Biochemist: A loop glutamate stands out among the largely uncharged residues of this site on a viral dUTP diphosphatase. We have a 94-residue minibinder against it.

Target: MSQFETVKFKKLHDDAIIPARATEQSAGYDLYALQDTVVTGGEGSVIVPTGIAVQLLKGTYGRIAMRSGLSVKEHLAVSAGVIDLDYENKPLGVVTFCTKNGHSYLIKKGEKFAQLVPERVCYAKAEEVTEMIPRYGEHAGYGSTGKA

Starting binder: GEEEKLRILSRLSARASKKFLFDPDNPEKTVKTARKLIKELEKAFPKFDFKYVKIFFKNLITFAKFRKDVEKIKKLLEEVEKKLKEVEEEEKKQ

Structure prediction before any mutation:
Amino acid sequence: MSQFETVKFKKLHDDAIIPARATEQSAGYDLYALQDTVVTGGEGSVIVPTGIAVQLLKGTYGRIAMRSGLSVKEHLAVSAGVIDLDYENKPLGVVTFCTKNGHSYLIKKGEKFAQLVPERVCYAKAEEVTEMIPRYGEHAGYGSTGKA
Amino acid sequence: GEEEKLRILSRLSARASKKFLFDPDNPEKTVKTARKLIKELEKAFPKFDFKYVKIFFKNLITFAKFRKDVEKIKKLLEEVEKKLKEVEEEEKKQ
Repeated sequence: MSQFETVKFKKLHDDAIIPARATEQSAGYDLYALQDTVVTGGEGSVIVPTGIAVQLLKGTYGRIAMRSGLSVKEHLAVSAGVIDLDYENKPLGVVTFCTKNGHSYLIKKGEKFAQLVPERVCYAKAEEVTEMIPRYGEHAGYGSTGKA
Repeated sequence: GEEEKLRILSRLSARASKKFLFDPDNPEKTVKTARKLIKELEKAFPKFDFKYVKIFFKNLITFAKFRKDVEKIKKLLEEVEKKLKEVEEEEKKQ
């Protein structure tokens, strides 16, 4: 009997808040700031700790995204934000920056400020080739480079 | 003013979070960077700016504790914990 596999979260700090979806249909798990952190445009990215670790499902990776409200109202954004499947028992940090030069926002301890979206991903091995064989024939691959 | 204080705190936090969590090249360089940042913090925020100083010290303690090699920077961690405690005690006197 296959069990219902779940995304697992572990607290690595007493003040951490376990991520959760706001509704059953929400794409992401809300991420909460572990501590007060100021982000100012033009002063570089700040890694905001969440104090949690995640175990994602096989065949997926985690994408960190900013909440739309903070992006629109406070100009916050996430850079990088790819959480690999084998990133185990390590604290999740959110690389956060502000796109509006000189604008500051204080992310409060316990504030929902980002989200983790598990996404399906292909883990195919990479192979180097010396020739690329078209799958869709001469017509589709290179425009007008047909035979004849 | 307040905007400048937030700007400075953000800059120090960015440098600290990077050095401790993203680019932890070695414990000696981490400690050296942390001490420079602490000096910059203390110069920028006099004792009466307890809020900002506490934010930074609390952040630094968290960053240090998340390192795998925290035992190699334990002296720094203890120093920052002591500094935070001193700030909190001084705040109570105000």

Structural biologist: That glutamate is target E43, and the binder approaches the site with helices 1 and 3. Every structure and binding effect here is a computational prediction, not a measurement. Each mutant is built on, and compared with, the best design so far, our template.

Biochemist: Good or bad for binding: L to A at position 9, R to S at position 11, K to S at position 18 and T to I at position 62?

Structural biologist: Very bad, by prediction, with no reliable pose. In the template, L9 rests on target V38, R11 forms a salt bridge with target E43, and T62 hydrogen-bonds to target Q35, which isoleucine's side chain cannot do. No single change can be blamed.

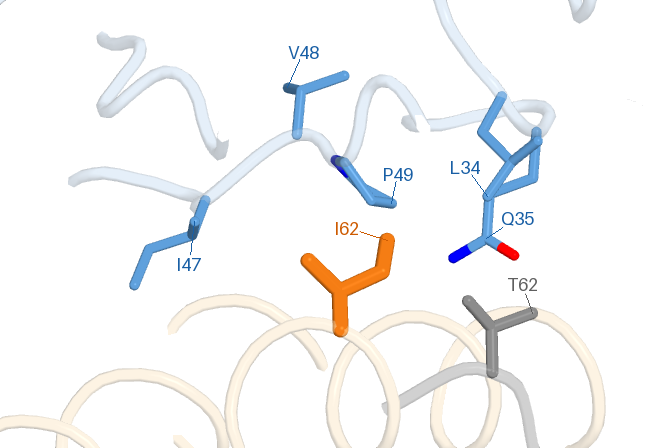
T to I at position 62, overlaid on the template pose near target Q35, with the old side chain gray, the new orange and target residues blue. Each close-up shows one of several predicted models, with close polar atoms joined by dashes; some don't hold up in repeat predictions, and the text doesn't count them.

Biochemist: True or false: A to V at position 14 with F to L at position 66 weakens binding.

Structural biologist: True, predicted binding is far weaker, and the pose is uncertain. Binder A14 only grazes target residues 43 to 46, while F66 lies against target H13, L34 and P91. Valine may crowd the first spot, or leucine underfill the second.

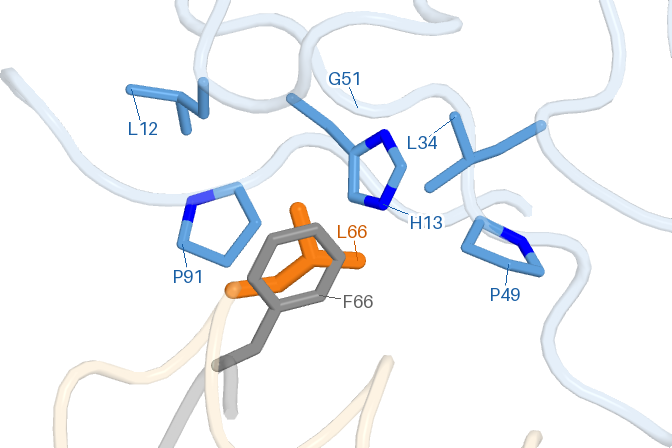
F to L at position 66, near target H13, L34 and P91.

Biochemist: What happens to the bound state with L to E at position 6, L to K at position 9, I to L at position 55 and F to L at position 66?

Structural biologist: It is strongly destabilised in the model, leaving no dependable pose. Binder L6 and L9 both cover target V38, a greasy surface that probably suits charges poorly. The binder's I55, against target D36, and its F66 ring go too.

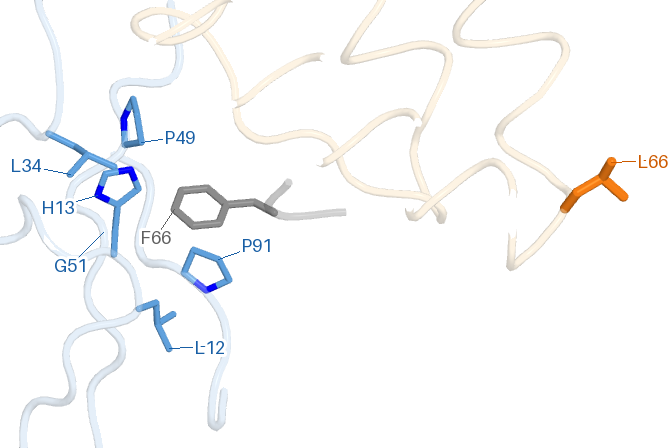
F to L at position 66, overlaid on the template pose near target L34 and P91.

Biochemist: Good or bad: S to A at position 10, R to L at position 11, F to Y at position 63 and F to I at position 66?

Structural biologist: Predicted to be very bad, with no convincing placement. Binder S10 hydrogen-bonds to the backbone of target V38 and T40, and alanine lacks that hydroxyl. The salt bridge also goes, and F63, on target P49, becomes more polar.

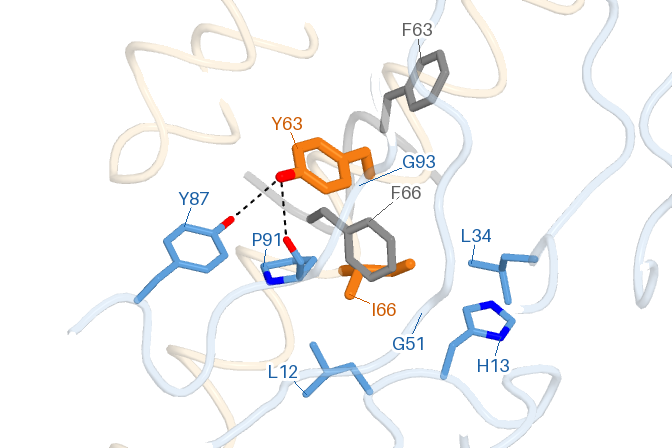
F to I at position 66 and F to Y at position 63, near target L34 and P91.

Biochemist: True or false: binding loosens with R to N at position 7, R to M at position 11, L to G at position 21 and N to Q at position 59.

Structural biologist: True, the prediction is much worse and the pose unresolved. Both arginines pairing with target E43 disappear, as does the side chain of L21 on target I47. Glutamine may be too long to copy N59's hydrogen bonds to target Q35 and the D36 backbone.

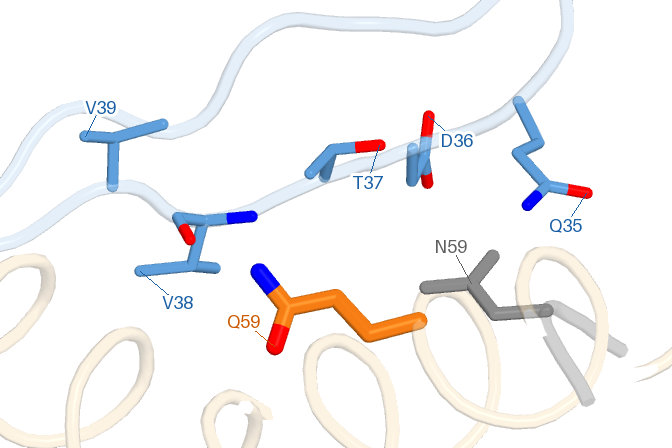
N to Q at position 59, overlaid on the template pose near target Q35 and D36.

Biochemist: How does the bound state respond to S to G at position 13 and K to E at position 68?

Structural biologist: It is predicted to be stabilised, and this mutant becomes the template. Binder K68 sits near target K90, so glutamate plausibly relieves repulsion, though it makes little contact. Binder position 13 skims target V46 before and after. Either change could contribute.

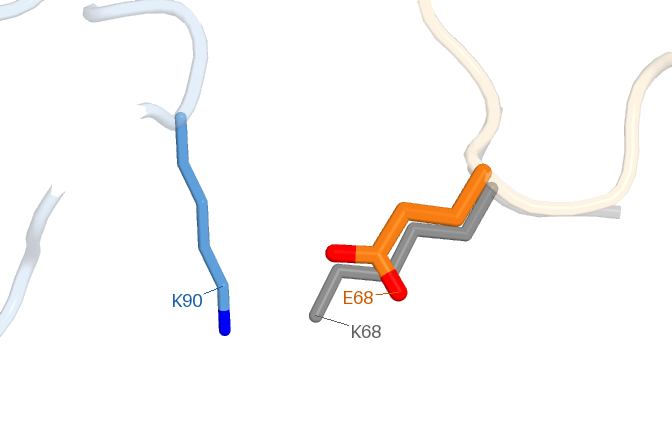
K to E at position 68, near target K90.

Biochemist: Good or bad: R to A at position 7, A to G at position 14, L to F at position 21 and V to R at position 53?

Structural biologist: Good, in the model, so all four carry forward. Where leucine reaches only target I47, F21 also spans P49, P91 and G93, a plausible gain in hydrophobic burial, though not tested alone. Binder K18 gains a hydrogen bond to the target's S45 backbone. A7 gives up a salt bridge but still touches target E43, G14 makes only glancing contact, and R53 makes no lasting one.

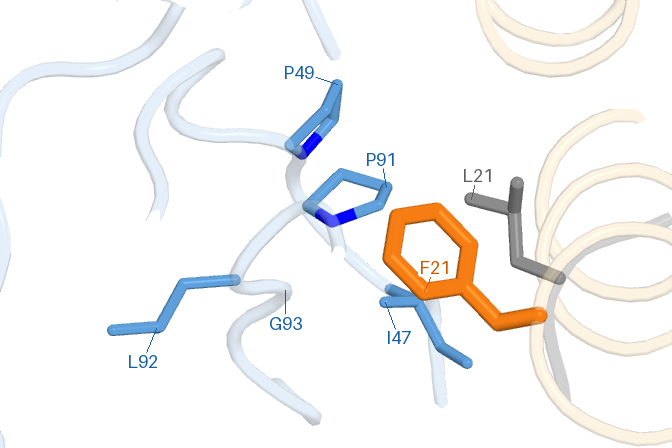
L to F at position 21, near target I47, P49, P91 and G93.

Biochemist: True or false: binding weakens with A to I at position 7, R to A at position 11, I to V at position 55 and K to L at position 65.

Structural biologist: True, predicted binding falls sharply, without a trustworthy pose. Binder I55 and K65 are peripheral in this template, so suspicion falls on losing the remaining salt bridge to target E43 or adding bulk beside it.

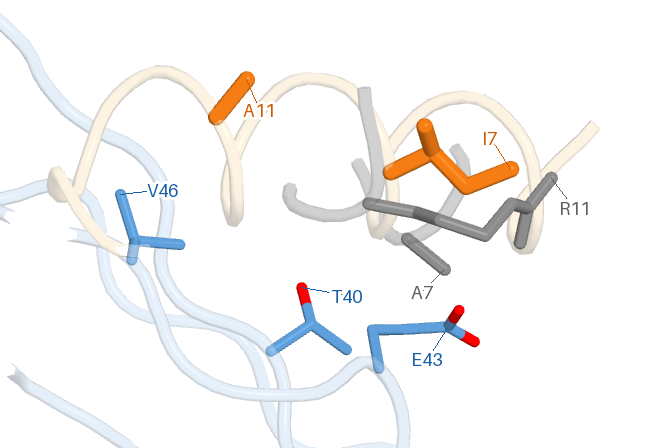
A to I at position 7 and R to A at position 11, overlaid on the template pose near target T40 and E43.

Biochemist: What do K to A at position 18 and F to M at position 21 do to the bound state?

Structural biologist: Its predicted stability is about the same, so the template stays. Alanine loses the hydrogen bond to target S45, which therefore seems dispensable. Methionine misses target G93 but still covers I47, P49 and P91, apparently enough.

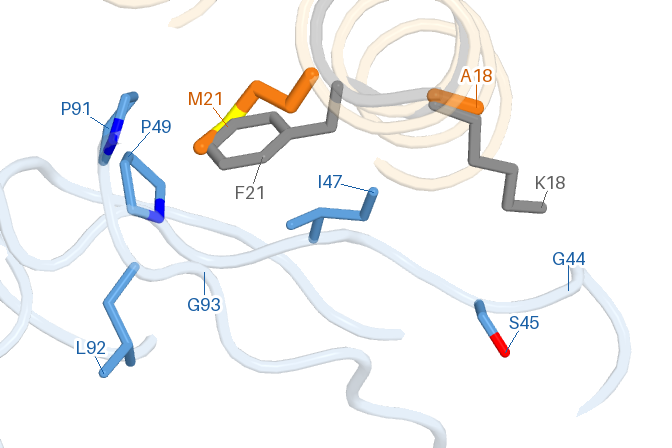
F to M at position 21 and K to A at position 18, near target S45, I47 and P49.

Biochemist: Good or bad: S to Q at position 10 and T to H at position 62?

Structural biologist: Very bad, as predicted, with no settled pose. Binder S10 bonds to the target backbone and T62 to target Q35. Larger polar groups may not fit where these short hydroxyl side chains do.

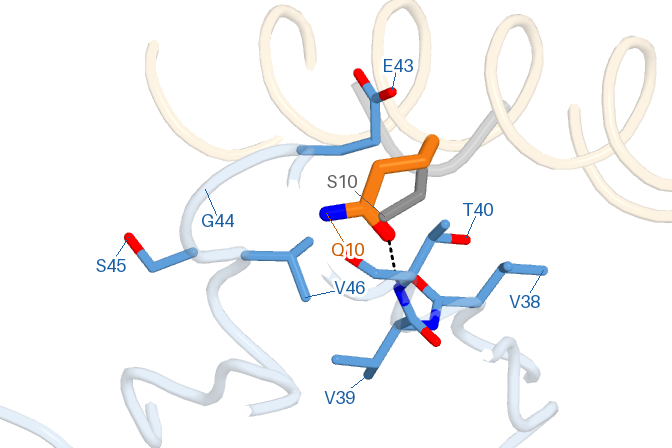
S to Q at position 10, near target V38, V39 and T40.

Biochemist: True or false: A to I at position 7 with K to L at position 58 binds less tightly.

Structural biologist: True, predicted binding is weaker. Yet isoleucine adds contact with target T40 while keeping E43, and binder position 58 only brushes target Q35 either way. The contacts do not explain the loss.

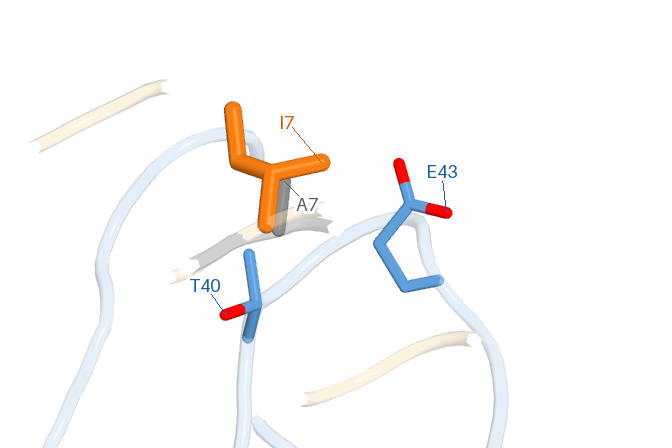
A to I at position 7, near target T40 and E43.

Biochemist: How does the bound state fare with G to Y at position 14, F to V at position 21, K to Y at position 65 and F to N at position 66?

Structural biologist: It is expected to be greatly destabilised, and the pose is doubtful. Binder F21 and F66 share target P49 and P91, which smaller replacements probably leave exposed. Tyrosine at position 14 may also collide with target S45 and V46.

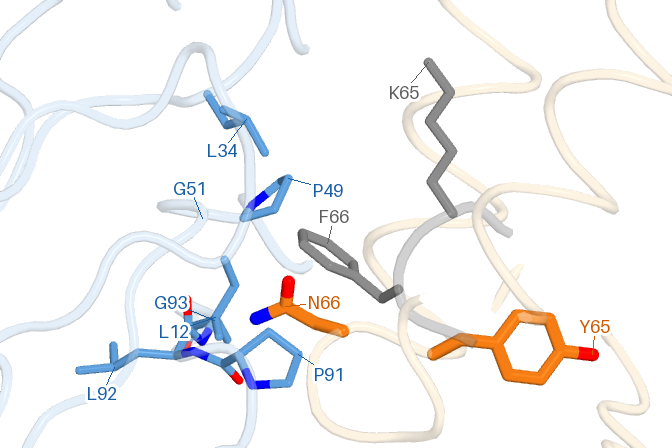
F to N at position 66 and K to Y at position 65, overlaid on the template pose near target L34, P49 and P91.

Biochemist: Good or bad: R to Q at position 11, G to M at position 14, F to H at position 21 and F to Y at position 66?

Structural biologist: Very bad computationally, with no credible pose. The binder keeps rings over the target's prolines, but more polar ones, which may be costly to bury. Losing the salt bridge and enlarging position 14 confound that reading.

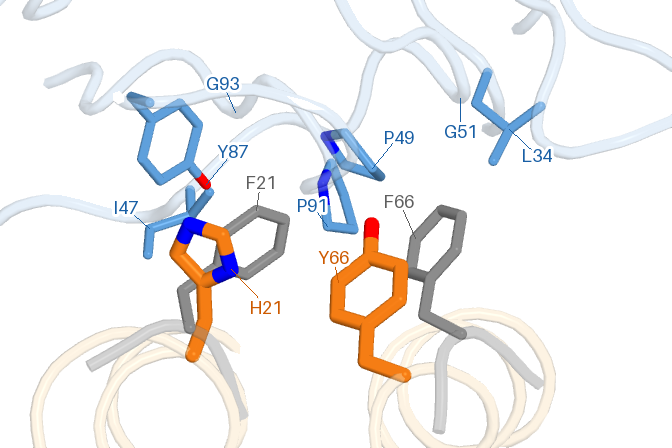
F to H at position 21 and F to Y at position 66, near target I47, P49 and P91.

Biochemist: True or false: S to M at position 17 with K to V at position 18 loosens binding.

Structural biologist: True, and the predicted loss is large. Methionine touches target V46 and I47 but loses serine's hydrogen bond to the I47 backbone. Valine makes no steady contact, and binder F21 slips off target P49 and P91. Since alanine is tolerated at position 18 in an earlier mutant, I suspect position 17 more.

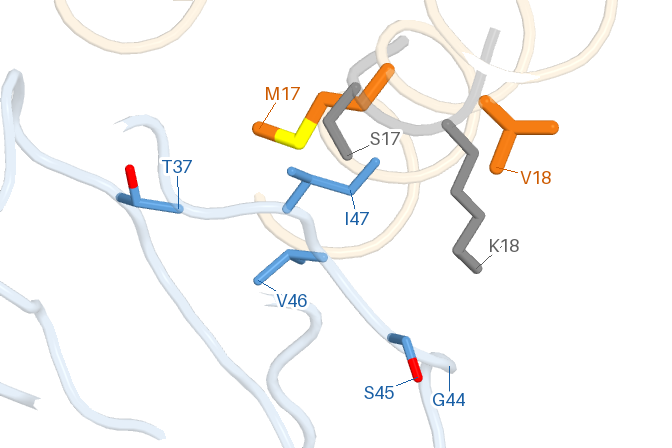
S to M at position 17 and K to V at position 18, near target S45, V46 and I47.

Biochemist: And the bound state with R to I at position 11 and K to H at position 18?

Structural biologist: Markedly destabilised, the model says. Isoleucine touches target E43 but cannot pair with its charge, and histidine keeps target I47 while losing S45. Binder L6 also loses its backbone hydrogen bond to target T40, suggesting that helix 1 shifts.

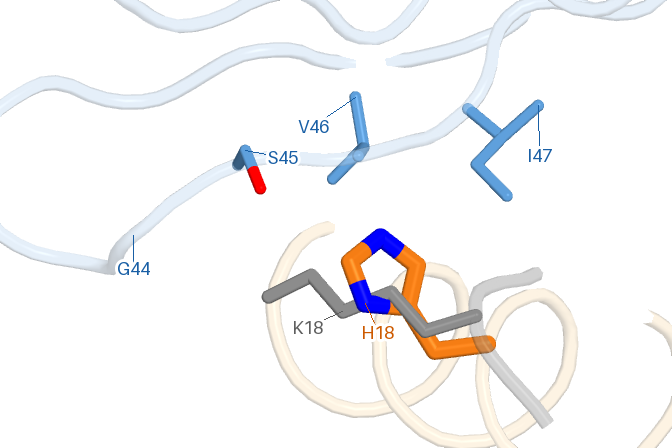
K to H at position 18, near target S45 and I47.

Biochemist: Good or bad: S to L at position 10 and G to V at position 14?

Structural biologist: Very bad in the prediction, which finds no firm pose. Leucine cannot make serine's bonds to target V38 and T40, and both changes add bulk where helix 1 probably needs to lie close.

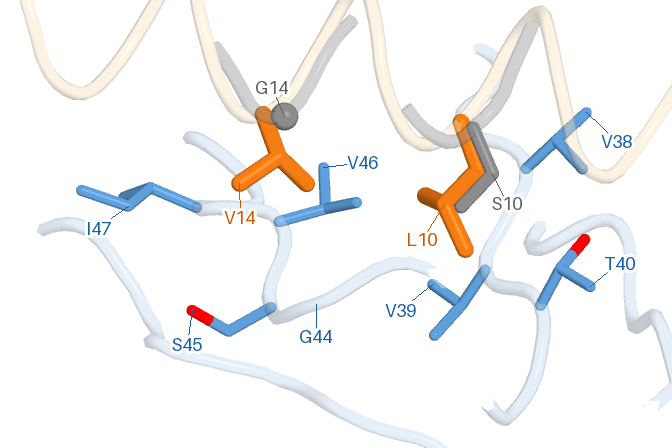
S to L at position 10 and G to V at position 14, overlaid on the template pose near target V38, T40 and V46.

Biochemist: True or false: L to Y at position 6 with R to E at position 11 weakens binding.

Structural biologist: True, predicted binding drops. Tyrosine preserves leucine's contacts with target V38, T40 and S104. The likelier cause is binder E11, which replaces the salt bridge with a like charge that hardly reaches target E43.

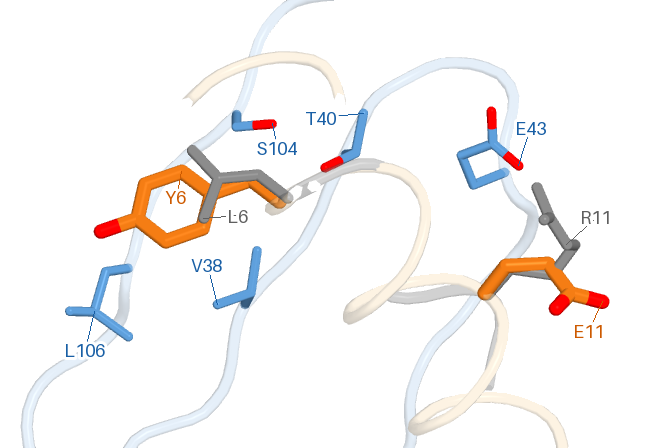
L to Y at position 6 and R to E at position 11, near target V38, E43 and S104.

Biochemist: Which design comes out best, and what does this target want?

Structural biologist: The template with A7, G13, G14, F21, R53 and E68, which has a confidently modelled interface and better predicted binding than the start.

Final binder: GEEEKLAILSRLGGRASKKFFFDPDNPEKTVKTARKLIKELEKAFPKFDFKYRKIFFKNLITFAKFREDVEKIKKLLEEVEKKLKEVEEEEKKQ

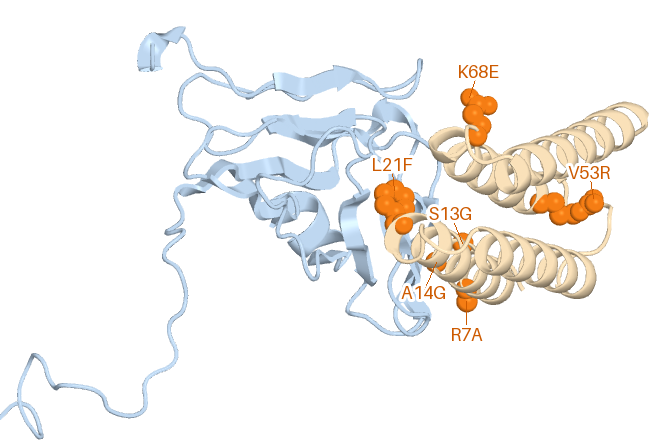
The final complex, with the target pale blue, the binder pale orange and side chains that differ from the start as orange spheres.

Structural biologist: The predictions favor hydrophobic binder residues at positions 6 and 9 over target V38, and phenylalanines at 21, 63 and 66 over the patch formed by target L34, I47, P49 and P91, with methionine an option at 21. They favor short polar side chains on the binder, S10 and S17 for the target's backbone and N59 and T62 for target Q35, plus R11 opposite target E43.

They argue against bulk at binder positions 10 and 14, polar replacements for the phenylalanines, and like charges facing target E43 or K90. Since the changes always come in groups, each preference remains an inference.